Designing a minibinder against a Mycolicibacter beta-sandwich protein

The target is the LtfC/p132/Gp6 beta-sandwich domain-containing protein from Mycolicibacter.

Target sequence: MAIIYIVPRPAGARDDEDDKTRYVVSLTRNADCMFTIRAIDPDTSQPADWNCDVWVYVGLPGGKEQKVVATVTGSDAVVRIESEVGNQVKEGAAWQAVRSLPGSPLSLETPLMVGSFERADGGVPRV

Starting binder sequence: NLSKEFEVYTEKNLDKLLEFLFKKIQERAEKIKKEGASEEEIKILIGLIIFFLEIYEIYEKLQQ

Here is the predicted structure of the unmutated complex.
Amino acid sequence: MAIIYIVPRPAGARDDEDDKTRYVVSLTRNADCMFTIRAIDPDTSQPADWNCDVWVYVGLPGGKEQKVVATVTGSDAVVRIESEVGNQVKEGAAWQAVRSLPGSPLSLETPLMVGSFERADGGVPRV
Amino acid sequence: NLSKEFEVYTEKNLDKLLEFLFKKIQERAEKIKKEGASEEEIKILIGLIIFFLEIYEIYEKLQQ
Repeated sequence: MAIIYIVPRPAGARDDEDDKTRYVVSLTRNADCMFTIRAIDPDTSQPADWNCDVWVYVGLPGGKEQKVVATVTGSDAVVRIESEVGNQVKEGAAWQAVRSLPGSPLSLETPLMVGSFERADGGVPRV
Repeated sequence: NLSKEFEVYTEKNLDKLLEFLFKKIQERAEKIKKEGASEEEIKILIGLIIFFLEIYEIYEKLQQ
């Protein structure tokens, strides 16, 4: 299971999104895909608790997307893309991870990273 | 300093994570040498060194 170590940026510090599109997750037909996003505290440079919700938007055909809520335990946000969702994902489809910082009156969703999928199996039946 | 560090690390670039952590260890060690450190700052440095060693072990296993 792959672990992605990320140093989350402060809210509003969004610059270079292109560098984040290079993280490729491999999908296999009829199998679950799991990976962990591990937070590194920018102040201590060590794993630190997320203390927030984390989720991934998985790109689907037809301009649709599927929200996958990560299971957050301490510094680990475990993303599980079940095979029912993963089977629908096409080669090169995008995904985006975000966190939801608590706030008043509204939470603040900030981007963490972006990536893409590859089919390691021939994938969804080709026409 | 928001602009100087690579922000995402995976098994494909653990060498970059190691460089980042080593630099942070050096910076904190130098600060302690010059200014002294609280017990809290020492605990942070020890934790950072342990984290570095954990990543280094993973990195070495990937080279086999």

All structures and outcomes here are a structural model's predictions, plausible but untested by experiment.

The first candidate changes Glu30→Lys in the binder's first helix, and predicted affinity stays about level. Neither side chain keeps in touch with the target. The salt bridge from binder Glu7 to target Arg9 drops out, at no evident cost. The starting sequence remains the working design.

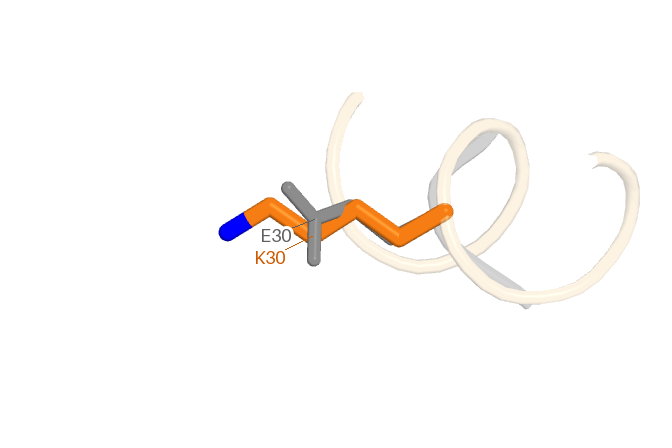
Glu30→Lys, with the old side chain gray and the new one orange; target residues, blue in these close-ups, are too distant to appear here. Only one of the repeated predictions is pictured each time, with dashes for its possible hydrogen bonds; only those that persist from model to model count as bonds in the text.

With Glu7→Pro and Leu17→Asn in the binder, computed binding goes down sharply, and the model cannot place the binder reliably. Glu7 had paired its backbone with target Val7 and its charge with target Arg9, while Leu17 lay against target Tyr5. Proline lacks a backbone NH and suits strand pairing poorly, and asparagine is a polar substitute for leucine. Either could be responsible.

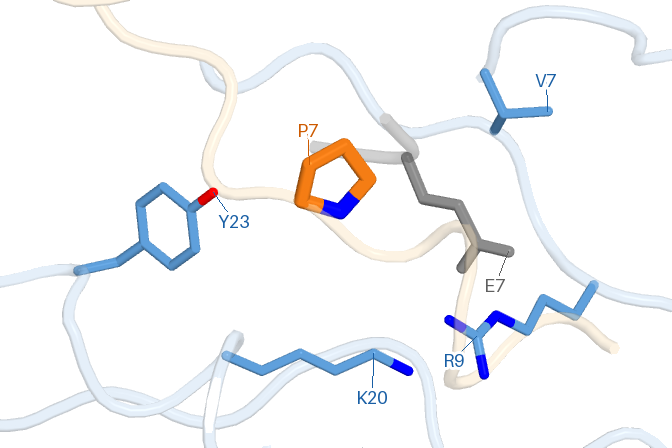
Glu7→Pro laid onto the earlier design's pose, with target Val7, Arg9, Lys20 and Tyr23.

The next candidate carries Leu17→Asp alone and is far less likely to bind, by the model. Again no dependable pose emerges. The leucine, in the binder's first helix, had covered the ring of target Tyr5, and a charged carboxylate is presumably costly to bury there.

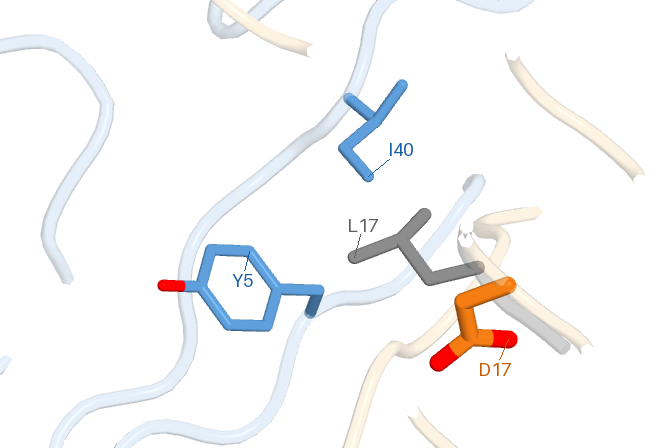
Leu17→Asp laid onto the earlier design's pose, with target Tyr5 and Ile40.

Ile55→Val, in the binder's second helix, leaves computed binding essentially unchanged. Isoleucine rests against target Tyr5, whereas the shorter valine only grazes it, and binder Val8 loses contact with target Ile6. A slightly smaller nonpolar residue seems tolerable here, but the working design keeps isoleucine.

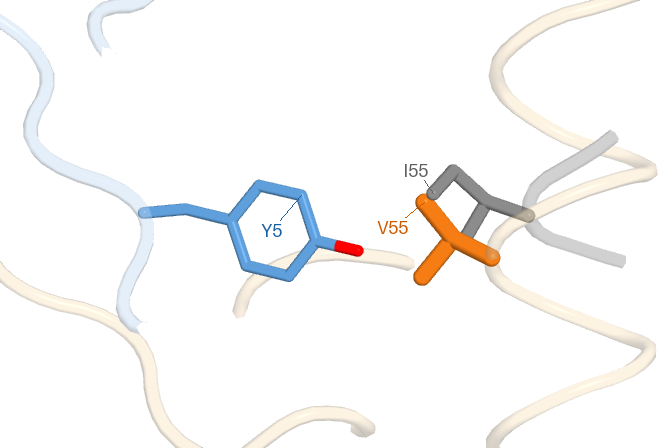
Ile55→Val beside target Tyr5.

When the binder takes Tyr9→Trp, Leu17→Ala, Arg28→Leu and Leu48→His together, the modelled interface deteriorates. Trp9 keeps the backbone pairing with target Tyr5 and also reaches target Val7. His48 trades leucine's contact with target Gln46 for one with Thr44, and hydrogen-bonds to target Ser45. However, Ala17 no longer reaches target Tyr5, and Leu28 cannot supply arginine's hydrogen bond to the backbone of target Asp43. The pose shifts too, so no single change can be blamed.

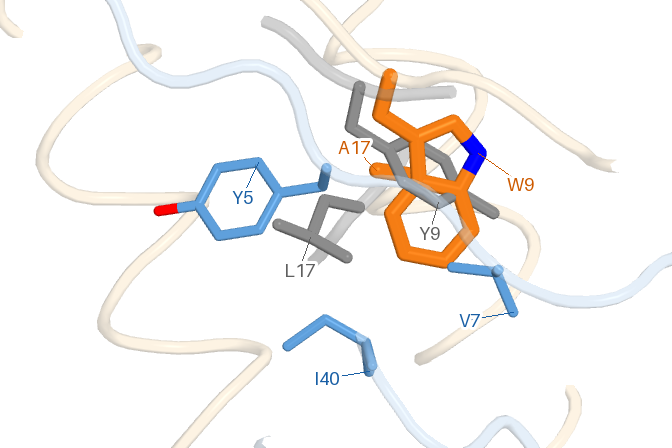
Tyr9→Trp and Leu17→Ala, with target Tyr5, Val7 and Ile40.

Arg28→Lys is tried by itself, and predicted affinity falls. The arginine, in the binder's first helix, donates a hydrogen bond to the backbone of target Asp43, a loop residue that lysine merely brushes. Both side chains are positive, so arginine's reach and its broad guanidinium group probably matter more than charge alone.

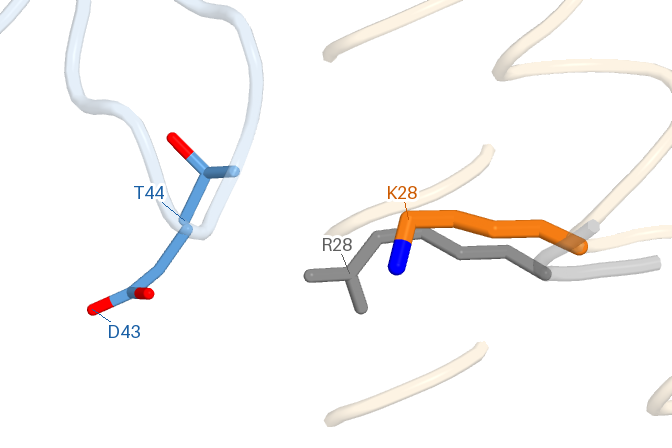
Arg28→Lys near target Asp43 and Thr44.

Combining Val8→Phe, Tyr9→Ile, Leu17→Ile and Phe51→Tyr in the binder makes computed binding go down steeply, leaving no trustworthy pose. Val8 had sat against target Ile6, Tyr23 and Met113, and the other three residues all touched target Tyr5. The replacements are broadly hydrophobic, which suggests that shape matters as well, though their effects cannot be separated.

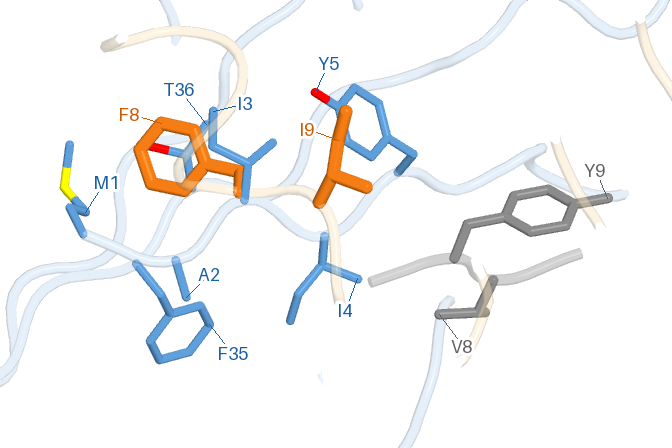
Val8→Phe and Tyr9→Ile laid onto the earlier design's pose, with target residues including Ile3, Ile4, Tyr5 and Phe35.

The binder next receives Glu7→Asp and Glu60→Ile, and the modelled interface improves. In the binder's strand, Asp7 preserves both the backbone pairing with target Val7 and the salt bridge to target Arg9. Position 60, in the second helix, has no lasting target contact before or after. Elsewhere, binder Leu2 meets target Val114, while binder Val8 and Tyr9 lose side-chain contacts with target Tyr23 and Tyr5, respectively. These contacts do not clearly explain the gain. Both changes enter the working design.

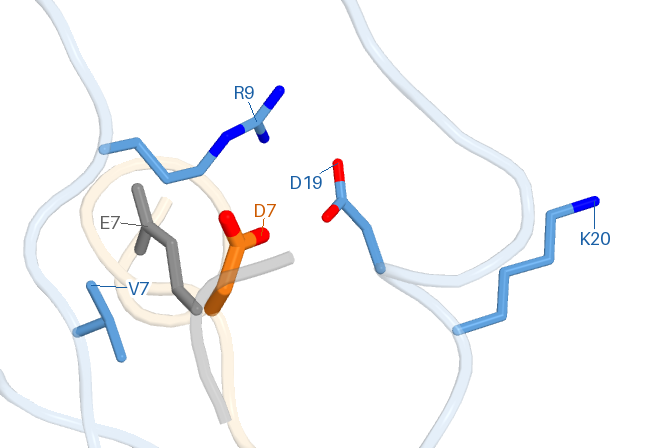
Glu7→Asp, with target Val7, Arg9, Asp19 and Lys20.

A candidate with Glu5→Asn, Phe6→Gln, Leu17→Lys and Ile44→Ser is much less likely to bind, by the model, which finds no convincing placement for it. In the working design, binder Glu5 pairs its backbone with target Arg9, and binder Phe6 nestles among target Ile6, Val7, Pro8 and Leu112. Binder Leu17 and Ile44 lie against target Tyr5 and Thr44, respectively. Making these nonpolar contacts polar all at once is a plausible cause.

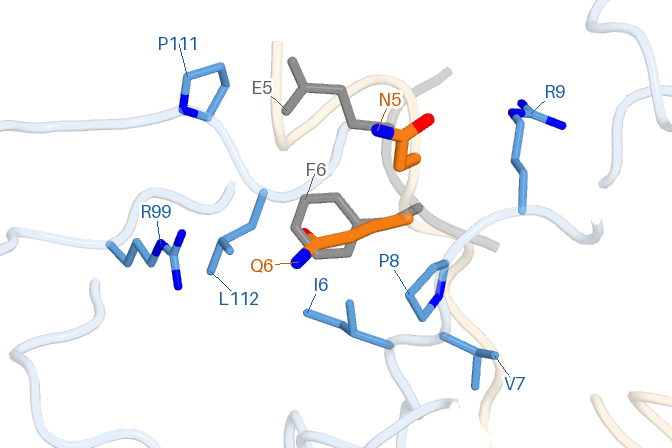
Phe6→Gln and Glu5→Asn, with target residues including Ile6, Val7, Pro8, Arg9 and Leu112.

After Lys43→Glu in the binder's second helix, predicted affinity holds roughly steady. Neither residue engages the target, which probably explains why the charge reversal matters so little. It is not carried forward.

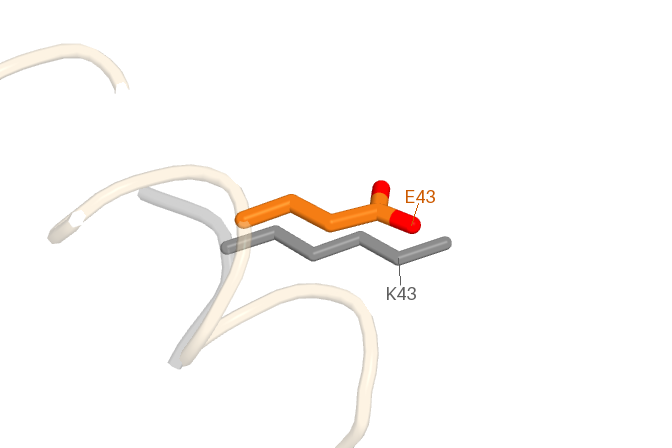
Lys43→Glu, with no target residue near enough to draw.

Leu48→Ala shortens a side chain in the same helix, and predicted affinity rises. Leucine had pressed against target Ser45 and Gln46, while alanine only skims these and target Thr44. Binder Lys24 loses target Ser45, but binder Leu17 now reaches target Ile40 and binder Phe20 reaches target Pro42. Removing bulk may let the helices settle more favorably against this part of the target. Ala48 joins the working design.

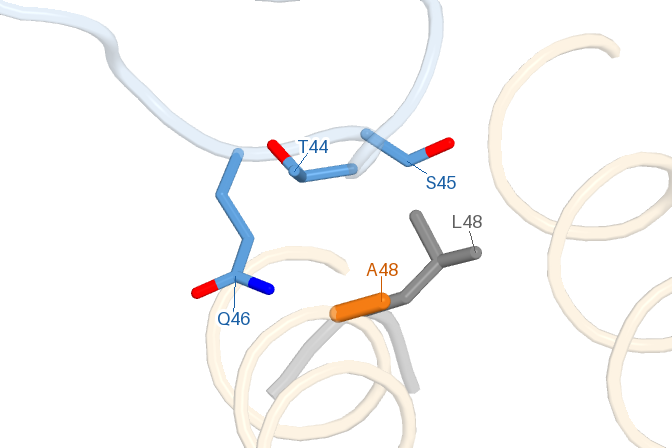
Leu48→Ala, with target Thr44, Ser45 and Gln46.

With Phe6→Ser and Val8→Asp in the binder's strand, the modelled interface deteriorates severely. Serine gives up phenylalanine's contacts with target Ile6, Val7, Pro8 and Leu112, and aspartate gives up valine's with target Met113. The pose moves, and the backbone hydrogen bonds to target Val7 and Arg9 disappear. New hydrogen bonds from binder Arg28 to target Pro42 and Ser45 do not make up for this. The nonpolar side chains, one or both, seem to hold the strand in place.

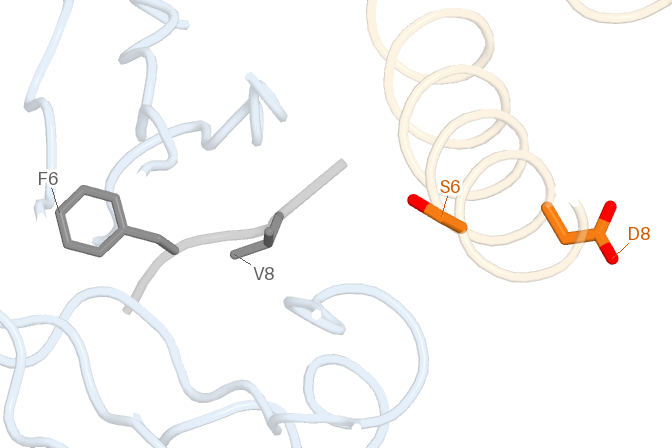
Phe6→Ser and Val8→Asp, with the old binder laid onto the new pose and no target residue close enough to show.

Next come Asp7→Glu, Tyr9→Phe, Phe51→Tyr and Ile55→Gln in the binder, and predicted affinity falls a long way. Glu7 keeps its backbone pairing but misses the salt bridge to target Arg9. Phe9 also keeps its pairing and adds contact with the side chain of target Tyr5. Tyr51 loses that residue while retaining target Ile40, Gln46 and Pro47, and Gln55 hydrogen-bonds to target Tyr5 in place of isoleucine's nonpolar contact. The recently gained contacts with target Ile40 and Pro42, from binder Leu17 and Phe20, vanish. More polar surroundings may suit target Tyr5 poorly, but no change is isolated.

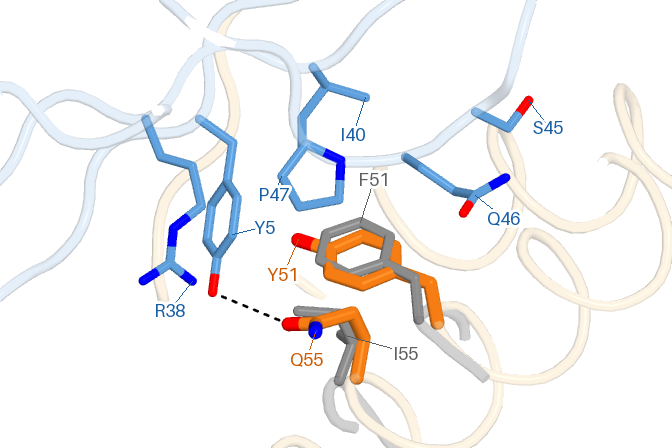
Phe51→Tyr and Ile55→Gln, with target residues including Tyr5, Ile40, Gln46 and Pro47.

Lys33→Glu, in the binder's first helix, makes no appreciable difference to computed binding. This position stays clear of the target with either charge, and the working design is unchanged.

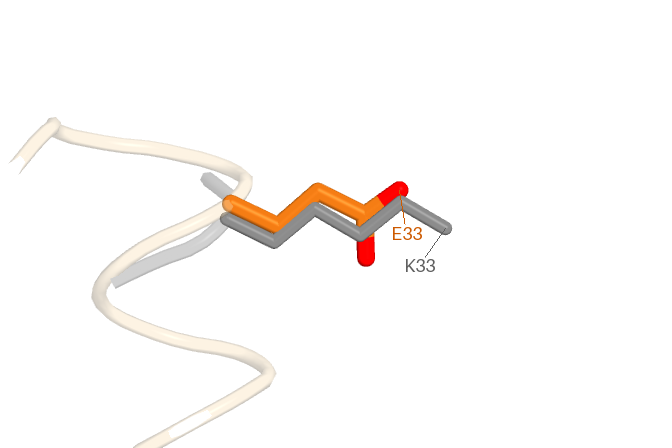
Lys33→Glu, with no target residue within drawing range.

Given Leu17→Phe, Lys23→Pro, Tyr56→Phe and Ile58→Glu, the binder is more likely to bind, by the model. Phe17 touches target Tyr5 and Ile40, as leucine did, but offers them a broad aromatic face. Binder positions 23 and 56 stay off the target, Glu58 drops isoleucine's faint contact with target Tyr5, and binder Leu14 loses that residue too. Phe17 is a tempting explanation, yet it is never tested alone, and proline usually disrupts helices, so Pro23 offers no general lesson. All four changes are carried forward.

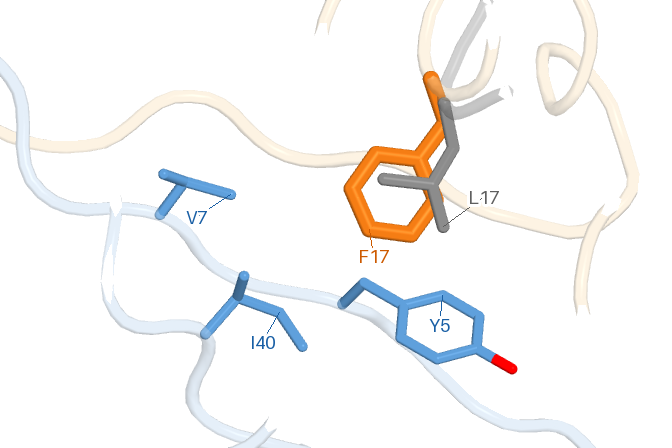
Leu17→Phe, with target Tyr5, Val7 and Ile40.

For the pair Lys4→Trp and Tyr9→Ile, computed binding goes down markedly. Binder position 4, in a loop, swaps glancing contact with target Arg9 and Lys20 for equally light contact with target Thr110 and Pro111. Ile9 still pairs its backbone with target Tyr5, but its side chain now meets that residue instead of target Val7. Binder Phe6 also loses target Val7, although binder Glu5 gains a salt bridge to target Arg9. Uncovering target Val7 may be the problem, and either change could contribute.

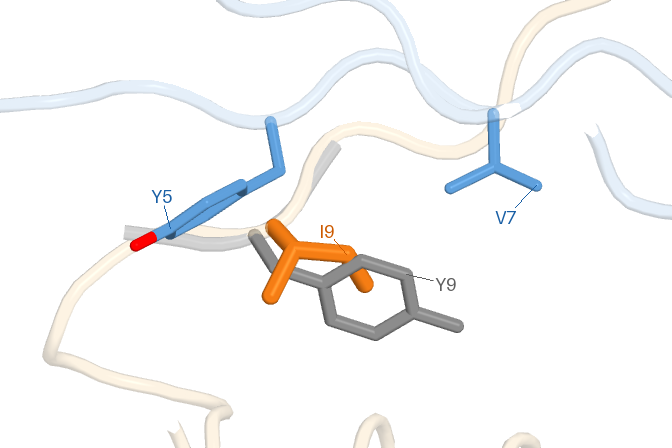
Tyr9→Ile, with target Tyr5 and Val7.

With Arg28→Asn in the binder, the modelled interface deteriorates. The hydrogen bond to the backbone of target Asp43 gives way to a marginal touch. Asparagine can donate hydrogen bonds but is probably too short here, which fits the earlier result with lysine. Arg28 stays.

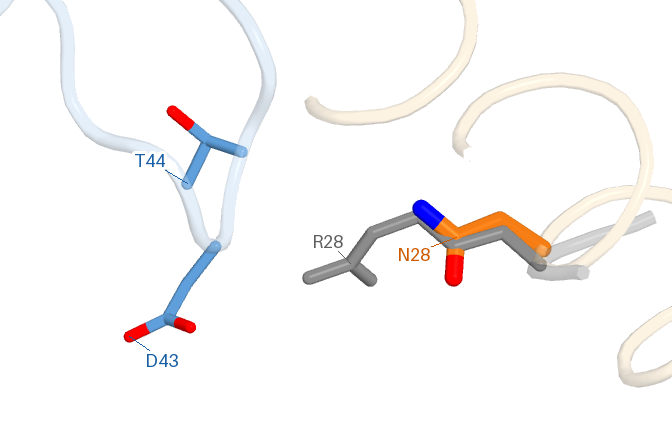
Arg28→Asn near target Asp43 and Thr44.

The best design overall carries Glu7→Asp, Leu17→Phe, Lys23→Pro, Leu48→Ala, Tyr56→Phe, Ile58→Glu and Glu60→Ile. Its predicted affinity is far above that of the start, and the model is confident in its interface.

Final binder sequence: NLSKEFDVYTEKNLDKFLEFLFPKIQERAEKIKKEGASEEEIKILIGAIIFFLEIFEEYIKLQQ

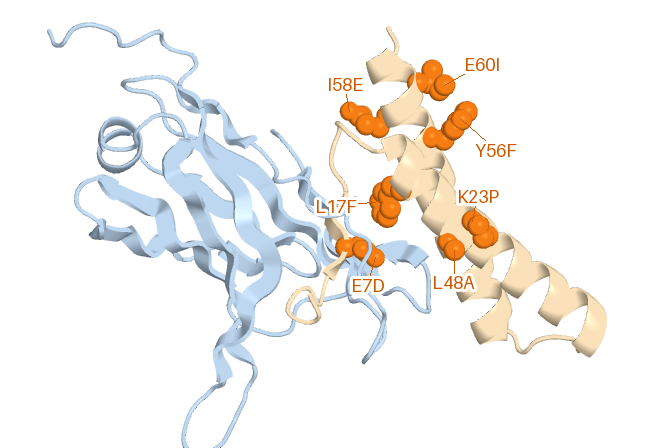
The final complex, with the target pale blue, the binder pale orange and the side chains that differ from the start as orange spheres.

The predictions favor a binder whose residues 5, 7 and 9 pair their backbones with target Arg9, Val7 and Tyr5. Along this strand they favor nonpolar side chains at binder positions 6 and 8, with phenylalanine by target Pro8 and Leu112 and valine by target Met113. An acid at binder position 7 complements target Arg9, though it also lies near the like-charged target Asp19. An aromatic residue at binder position 9 covers target Val7. Evidence for these side-chain preferences comes from combined changes.

From the helices, the predictions favor a hydrophobic cover over target Tyr5, Ile40 and Pro42: phenylalanine or leucine at binder position 17, phenylalanine at 20 and 51, and isoleucine or valine at 55. Around target residues 43 to 46, they favor arginine at binder position 28 and a small alanine at 48, with binder Leu21 and Ile44 supplying further contact. Binder positions 30, 33 and 43 each tolerate a charge reversal. The clearest things to avoid, by the model, are aspartate at binder position 17 and replacing binder Arg28. Proline in the pairing strand and polar residues at its nonpolar positions also look risky.